# Reshaping a minibinder against an Arthrobacter GAF domain-containing protein

The binder covers a patch of strands and loops on a GAF domain-containing protein from Arthrobacter. This surface mixes methionine, valine and leucine side chains with exposed backbone, several acidic residues, an arginine and a pair of prolines. Our 89-residue minibinder meets it with its second and third helices.

Target sequence: MEISALQDVLISLEPLEDVMVGMIREGDVATALCFVPEAQTQAGDTGSAVRIEAGQDTGYVPVTNFPPDPADRTNLFDVGEDALRTKLPTCSST

Starting binder: SKKEIKELKKEIRELIDELEDLVDKYDLPKNFRNQIRYYLKRVRNYLDSKITDEEALIDQLKKLIESLKFVKSMYLEEVERRKKKKKKQ

All structures and binding effects here are computed, not measured, and may be mistaken. Each trial alters the reference, meaning the best design so far.

Trial 1. Problem: The binder's Tyr39 touches target Asp18 and Met20 and hydrogen-bonds to the Asp18 backbone, while its Glu78 pairs with target Arg25 near Asp8. What do tyrosine 39 to histidine and glutamate 78 to isoleucine do to binding? Solution: Nothing notable; predicted binding holds steady and the reference stays. His39 keeps the tyrosine's contacts, and Ile78 rests against Asp8 and Met23. Relief from repulsion by Asp8 may offset the lost salt bridge.

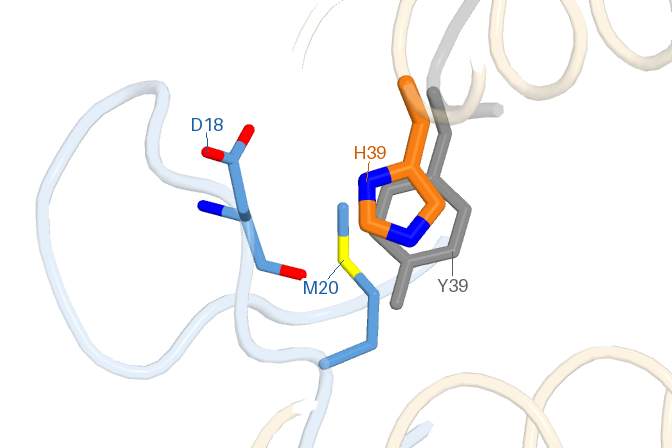
Tyrosine 39 to histidine beside Asp18 and Met20, with the old side chain gray, the new one orange and target residues blue. Each close-up shows one of several predicted models, with close polar atoms joined by dashes; the discussion ignores those that don't recur across predictions.

Trial 2. Problem: On helix 3, Val71 touches target Met20 and Glu77 forms a salt bridge with target Arg25. Do valine 71 to tyrosine and glutamate 77 to glutamine favour binding or disfavour it? Solution: They strongly disfavour predicted binding and are dropped. The binder can no longer be placed reliably, so contacts offer no explanation. Tyrosine may be too large for the valine's space, though the lost charge could also matter.

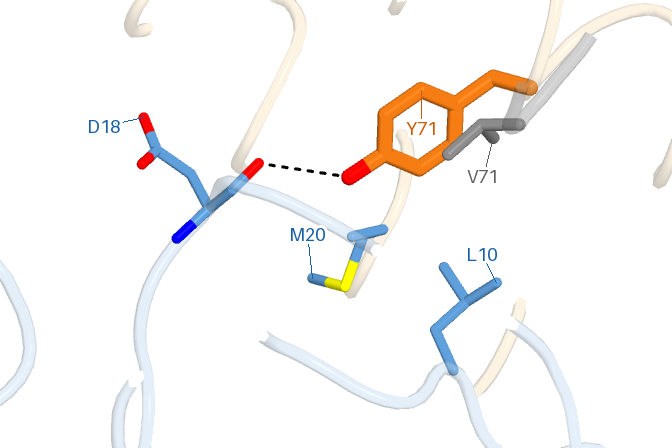
Valine 71 to tyrosine, with target Leu10, Asp18 and Met20.

Trial 3. Problem: The binder's Phe32 lies against target Asp8, Leu10 and Met23, and its Phe70 against Met20, Val21 and Gly22. Gain, loss or no change from phenylalanine 32 to leucine and phenylalanine 70 to leucine? Solution: No change is predicted, so the reference stands. Leu32 loses Leu10, and Leu70 keeps only Val21, while the binder's Met74 now reaches Gly22. Neither aromatic ring seems essential.

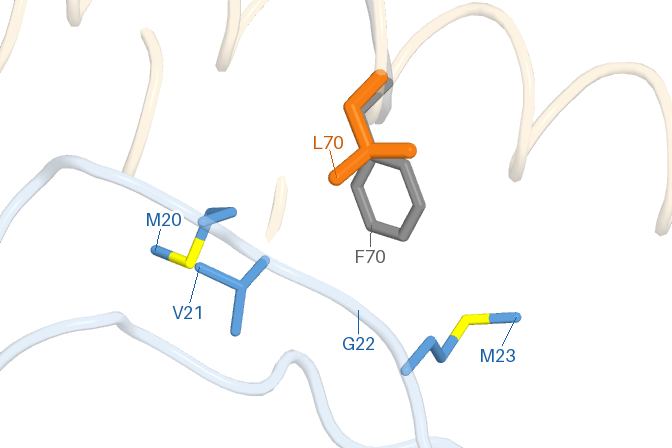
Phenylalanine 70 to leucine, with target Met20, Val21, Gly22 and Met23.

Trial 4. Problem: The binder's Gln60 only grazes target Val19, and its Phe70 covers Met20 through Gly22. Is the variant with glutamine 60 to tyrosine and phenylalanine 70 to leucine an improvement over the reference? Solution: Yes, a predicted improvement, and both swaps are carried forward. Tyr60 settles against Val19, and Leu70 again holds only Val21. Since Leu70 was part of a neutral pair before, better cover of the nonpolar Val19 is the likelier cause, although tyrosine is not tested alone.

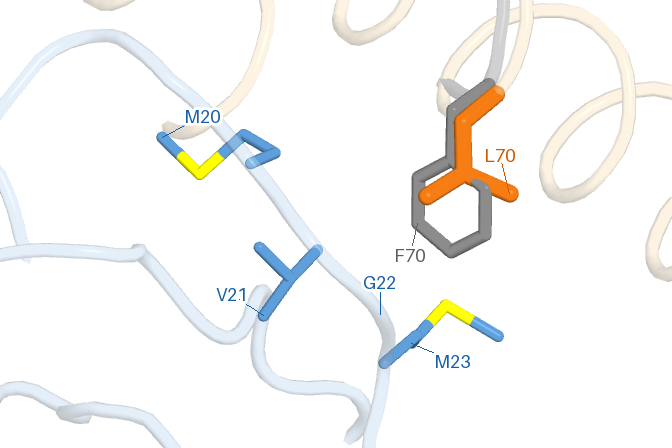
Phenylalanine 70 to leucine, shown by the target stretch from Met20 to Met23.

Trial 5. Problem: On helix 2, Gln35 touches target Leu10 and hydrogen-bonds to its backbone, while Val43 touches target Asp18. Tell me whether glutamine 35 to asparagine and valine 43 to phenylalanine affect binding. Solution: They seem to: predicted binding weakens greatly, and neither is kept. No trustworthy placement of the binder emerges. Asparagine may be too short to reach the backbone, or phenylalanine may crowd Asp18.

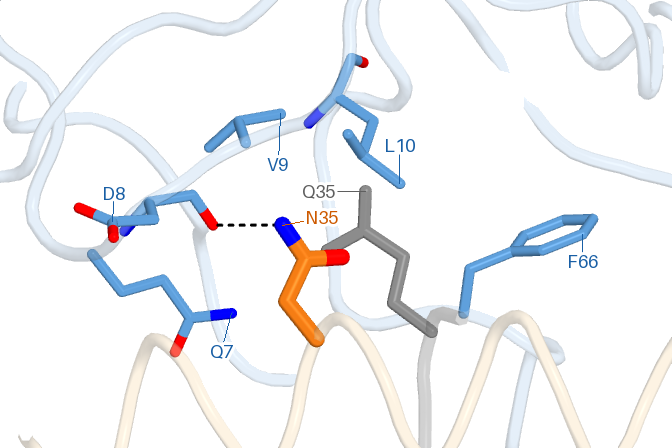
Glutamine 35 to asparagine, with target Gln7 through Leu10 and Phe66.

Trial 6. Problem: The binder's Tyr38 hydrogen-bonds to target Asp45 and leans on Phe66 and Pro67; its Arg81 sits near the similarly charged target Arg25. What do tyrosine 38 to histidine and arginine 81 to histidine do to binding? Solution: Modelled binding holds steady, leaving the reference unchanged. His38 retains only Pro67, and His81 touches Arg25. Either the Asp45 bond is worth little, or reduced repulsion makes up for it.

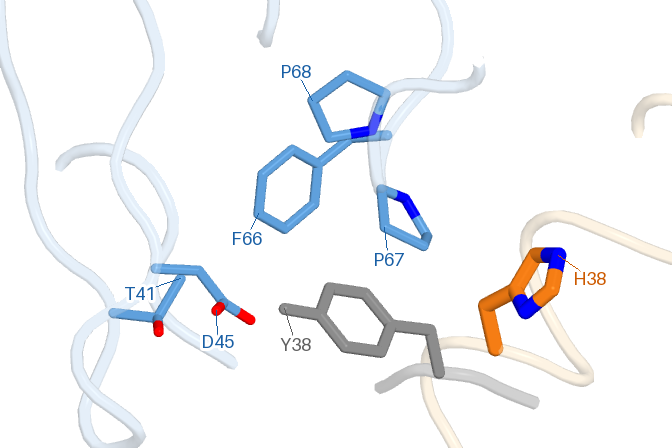
Tyrosine 38 to histidine, with target Thr41, Asp45, Phe66, Pro67 and Pro68.

Trial 7. Problem: The binder's Tyr39 bonds to the backbone of target Asp18 and, like its Val71, touches target Met20. Do tyrosine 39 to glutamate and valine 71 to isoleucine favour binding or disfavour it? Solution: They disfavour it in the prediction and are set aside. Both new residues touch Met20, but Glu39 loses Asp18, and the binder's Arg42 gives up its salt bridge to that aspartate. A negative charge so near Asp18 is a plausible cause, though isoleucine may contribute.

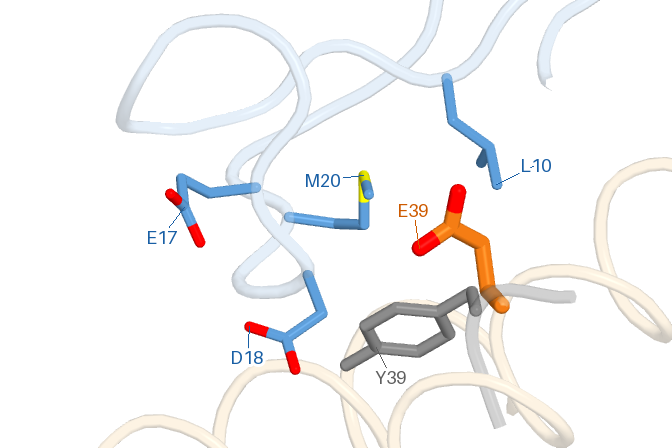
Tyrosine 39 to glutamate, with target Leu10, Glu17, Asp18 and Met20.

Trial 8. Problem: The binder's Ser67 touches target Val19 and hydrogen-bonds to the backbone of Asp18 and Met20, the residues its Tyr39 contacts. Gain, loss or no change from tyrosine 39 to histidine and serine 67 to glutamate? Solution: A large predicted loss, so the reference stays. Glu67 keeps Val19 and the Met20 bond but loses the Asp18 bond, and His39 hardly reaches the target. Histidine was tolerated in trial 1, so suspicion falls on glutamate, probably too long and too negative for this close approach to an acidic loop.

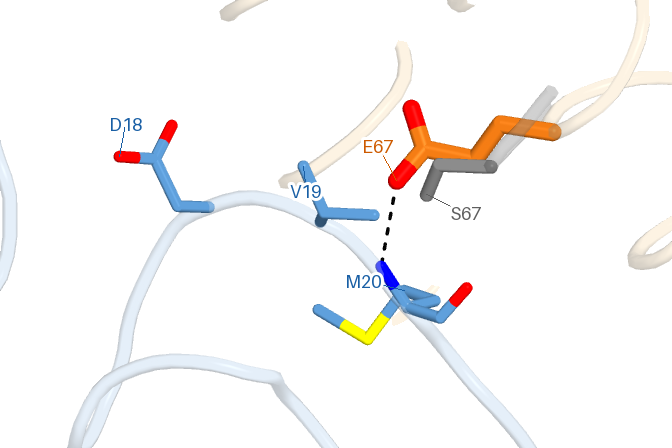
Serine 67 to glutamate, with target Asp18, Val19 and Met20.

Trial 9. Problem: The binder's Tyr39 still meets target Asp18 and Met20, and its Met74 lies over Gly22 and Met23. Is the variant with tyrosine 39 to leucine and methionine 74 to leucine an improvement over the reference? Solution: Yes, computed binding improves, and this becomes the reference. The leucines touch the same residues as their predecessors, without the backbone bond to Asp18. The contacts do not explain the gain; perhaps leucine, which suits helices well, presents a steadier nonpolar surface at one or both sites.

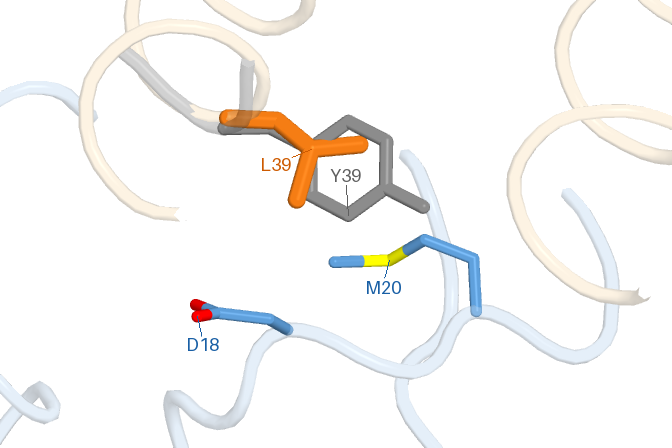
Tyrosine 39 to leucine, with target Asp18 and Met20.

Trial 10. Problem: The binder's Leu74 covers target Gly22 and Met23, while its Glu78 touches Asp8 and pairs with Arg25. Tell me whether leucine 74 to glutamine and glutamate 78 to proline affect binding. Solution: They seem to: binding is predicted to weaken, and both are discarded. Each new residue merely brushes Arg25, so the nonpolar contact and the salt bridge are gone. Glutamine probably suits Met23 poorly, and proline may distort helix 3.

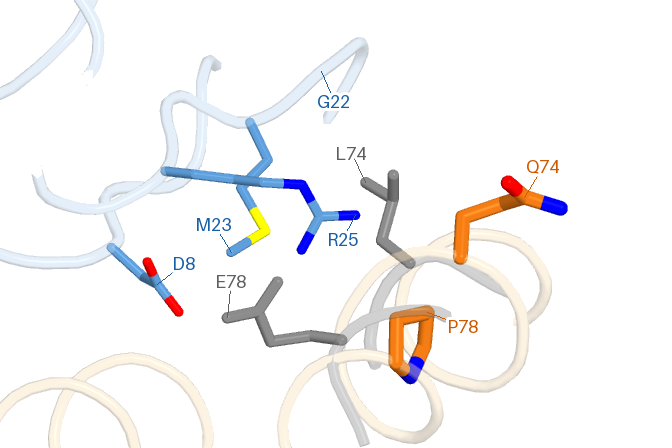
Leucine 74 to glutamine and glutamate 78 to proline, with target Asp8, Gly22, Met23 and Arg25.

Trial 11. Problem: The binder's Arg42 touches target Thr41 and forms a salt bridge with Asp18, which its Val43 also contacts. What do arginine 42 to serine and valine 43 to isoleucine do to binding? Solution: Nothing notable is predicted, and the reference remains. Ser42 hydrogen-bonds to Asp18, Ile43 keeps the valine's contact, and the binder's Tyr38 picks up Thr41. These replacements may be enough to cover for the salt bridge.

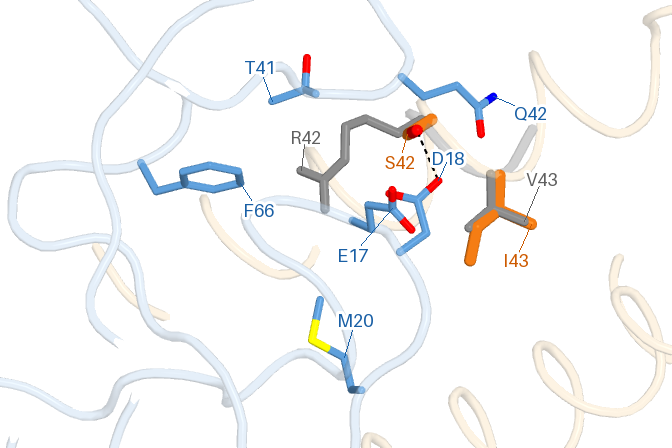
Arginine 42 to serine and valine 43 to isoleucine, with target residues including Asp18, Thr41 and Gln42.

Trial 12. Problem: The binder's Tyr38 bonds to target Asp45 and rests on Phe66 and Pro67, and its Val43 sits against Asp18. Do tyrosine 38 to phenylalanine and valine 43 to serine favour binding or disfavour it? Solution: They disfavour modelled binding and are not kept. Phe38 preserves the ring contacts but cannot bond to Asp45, and Ser43 makes no lasting contact. The binder's Tyr46 and Tyr60 also lose target Gln42 and Val19, respectively. Losing the Asp45 bond was tolerated in trial 6, which points tentatively to serine.

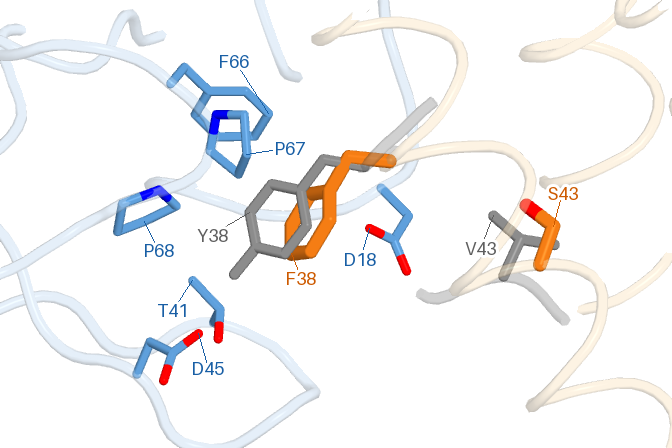
Tyrosine 38 to phenylalanine and valine 43 to serine, with target residues including Asp18, Asp45, Phe66 and Pro67.

Trial 13. Problem: The binder's Asn31 hydrogen-bonds to target Gln7, and its Val43 contacts Asp18. Gain, loss or no change from asparagine 31 to alanine and valine 43 to lysine? Solution: A predicted loss, so the reference holds. Ala31 scarcely reaches Gln7. Lys43 gains a salt bridge to Asp18 and a hydrogen bond to target Gln42, but the binder's Leu64 loses touch with Asp18. The new bonds may not repay the cost of confining a long, charged side chain, and the missing Gln7 bond could also count.

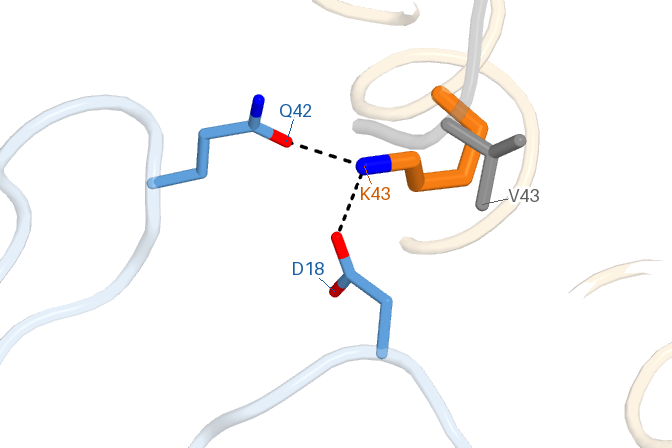
Valine 43 to lysine, with target Asp18 and Gln42.

Trial 14. Problem: The binder's Asn31 bonds to target Gln7, while its Asn34 only skims target Pro67. Is the variant with asparagine 31 to alanine and asparagine 34 to phenylalanine an improvement over the reference? Solution: Yes, an improvement is predicted, and both swaps are adopted. Ala31 again gives up the Gln7 bond, Phe34 lies against Pro67 and Pro68, and the binder's Tyr38 trades Pro67 for target Thr41 and Ala43. Aromatic rings pair well with prolines, which probably explains the gain. Alanine's presence here also makes lysine the likelier culprit in trial 13.

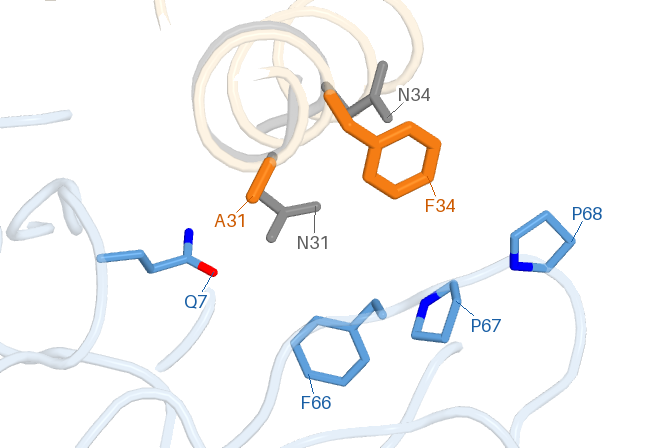
Asparagine 34 to phenylalanine and asparagine 31 to alanine, with target Gln7, Phe66, Pro67 and Pro68.

Trial 15. Problem: The binder's Lys63 lies against target Val19, and its Glu78 pairs with Arg25 close to Asp8. Tell me whether lysine 63 to glycine and glutamate 78 to lysine affect binding. Solution: They seem to: computed binding weakens sharply, and the pair is dropped. Gly63 nearly loses Val19, while Lys78 forms a salt bridge with Asp8 in place of the one to Arg25. Glycine may uncover Val19 and loosen the helix, and lysine adds positive charge near Arg25; either could be responsible.

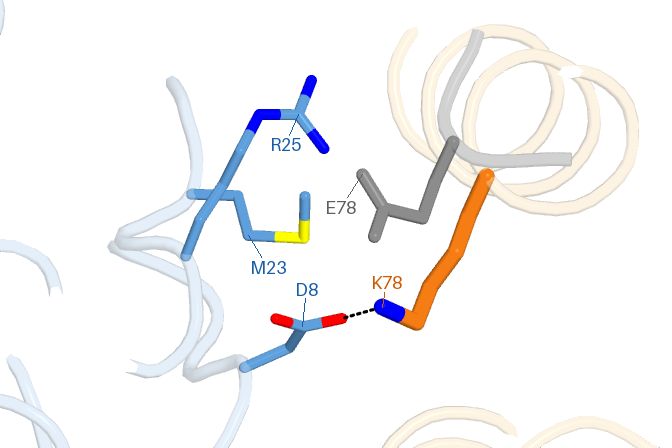
Glutamate 78 to lysine, with target Asp8, Met23 and Arg25.

Trial 16. Problem: The binder's Asp27, in a loop, and Lys87, on helix 3, have no consistent contact with the target. What do aspartate 27 to glutamate and lysine 87 to alanine do to binding? Solution: They strengthen predicted binding and join the reference. Neither new residue engages the target, so contacts cannot explain the result. An effect on the binder's own fold is one possibility.

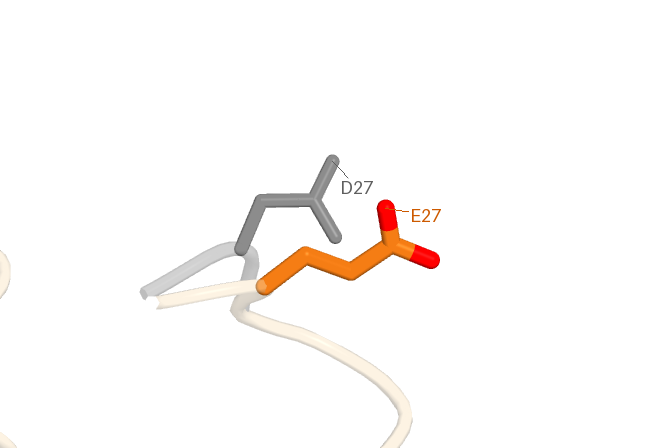
Aspartate 27 to glutamate, with no target residue near enough to be drawn.

The best design overall combines the swaps of trials 4, 9, 14 and 16. It is predicted to bind far better than the start, with a confidently modelled interface.

Final binder: SKKEIKELKKEIRELIDELEDLVDKYELPKAFRFQIRYLLKRVRNYLDSKITDEEALIDYLKKLIESLKLVKSLYLEEVERRKKKKAKQ

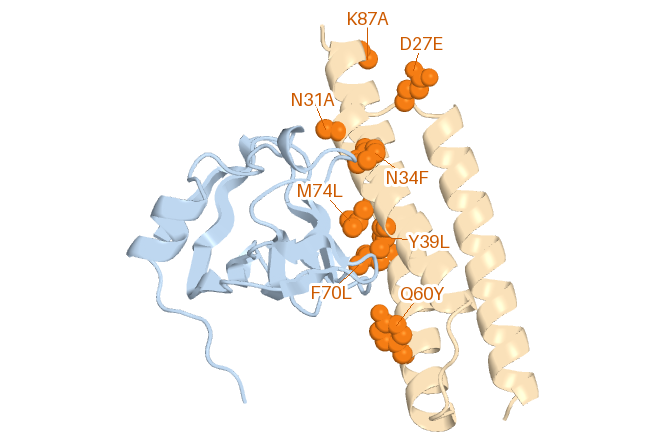
The whole final complex, with the target pale blue, the binder pale orange and side chains that differ from the start as orange spheres.

What, then, does this target want? The predictions favour nonpolar cover along target Asp18 to Met23: tyrosine at binder position 60 and the long Lys63 over Val19, with moderately sized aliphatic residues at 39, 43, 70, 71 and 74. They also favour an aromatic ring at 34 against target Pro67 and Pro68. Every improved design retains the binder's Gln35 and the small Ser67, which hydrogen-bond to target backbone. Positions 32, 38 and 42 appear more forgiving, and 78 accepts glutamate or isoleucine.

Because the swaps come in pairs, the warnings are inferences. The predictions argue against glutamate at 39 or 67 near target Asp18, large rings at 43 or 71, polar or charged residues at 43, glutamine at 74, a shorter side chain at 35, lysine at 78, and glycine or proline within helix 3. On this surface, they generally favour a well-fitting side chain over an added salt bridge.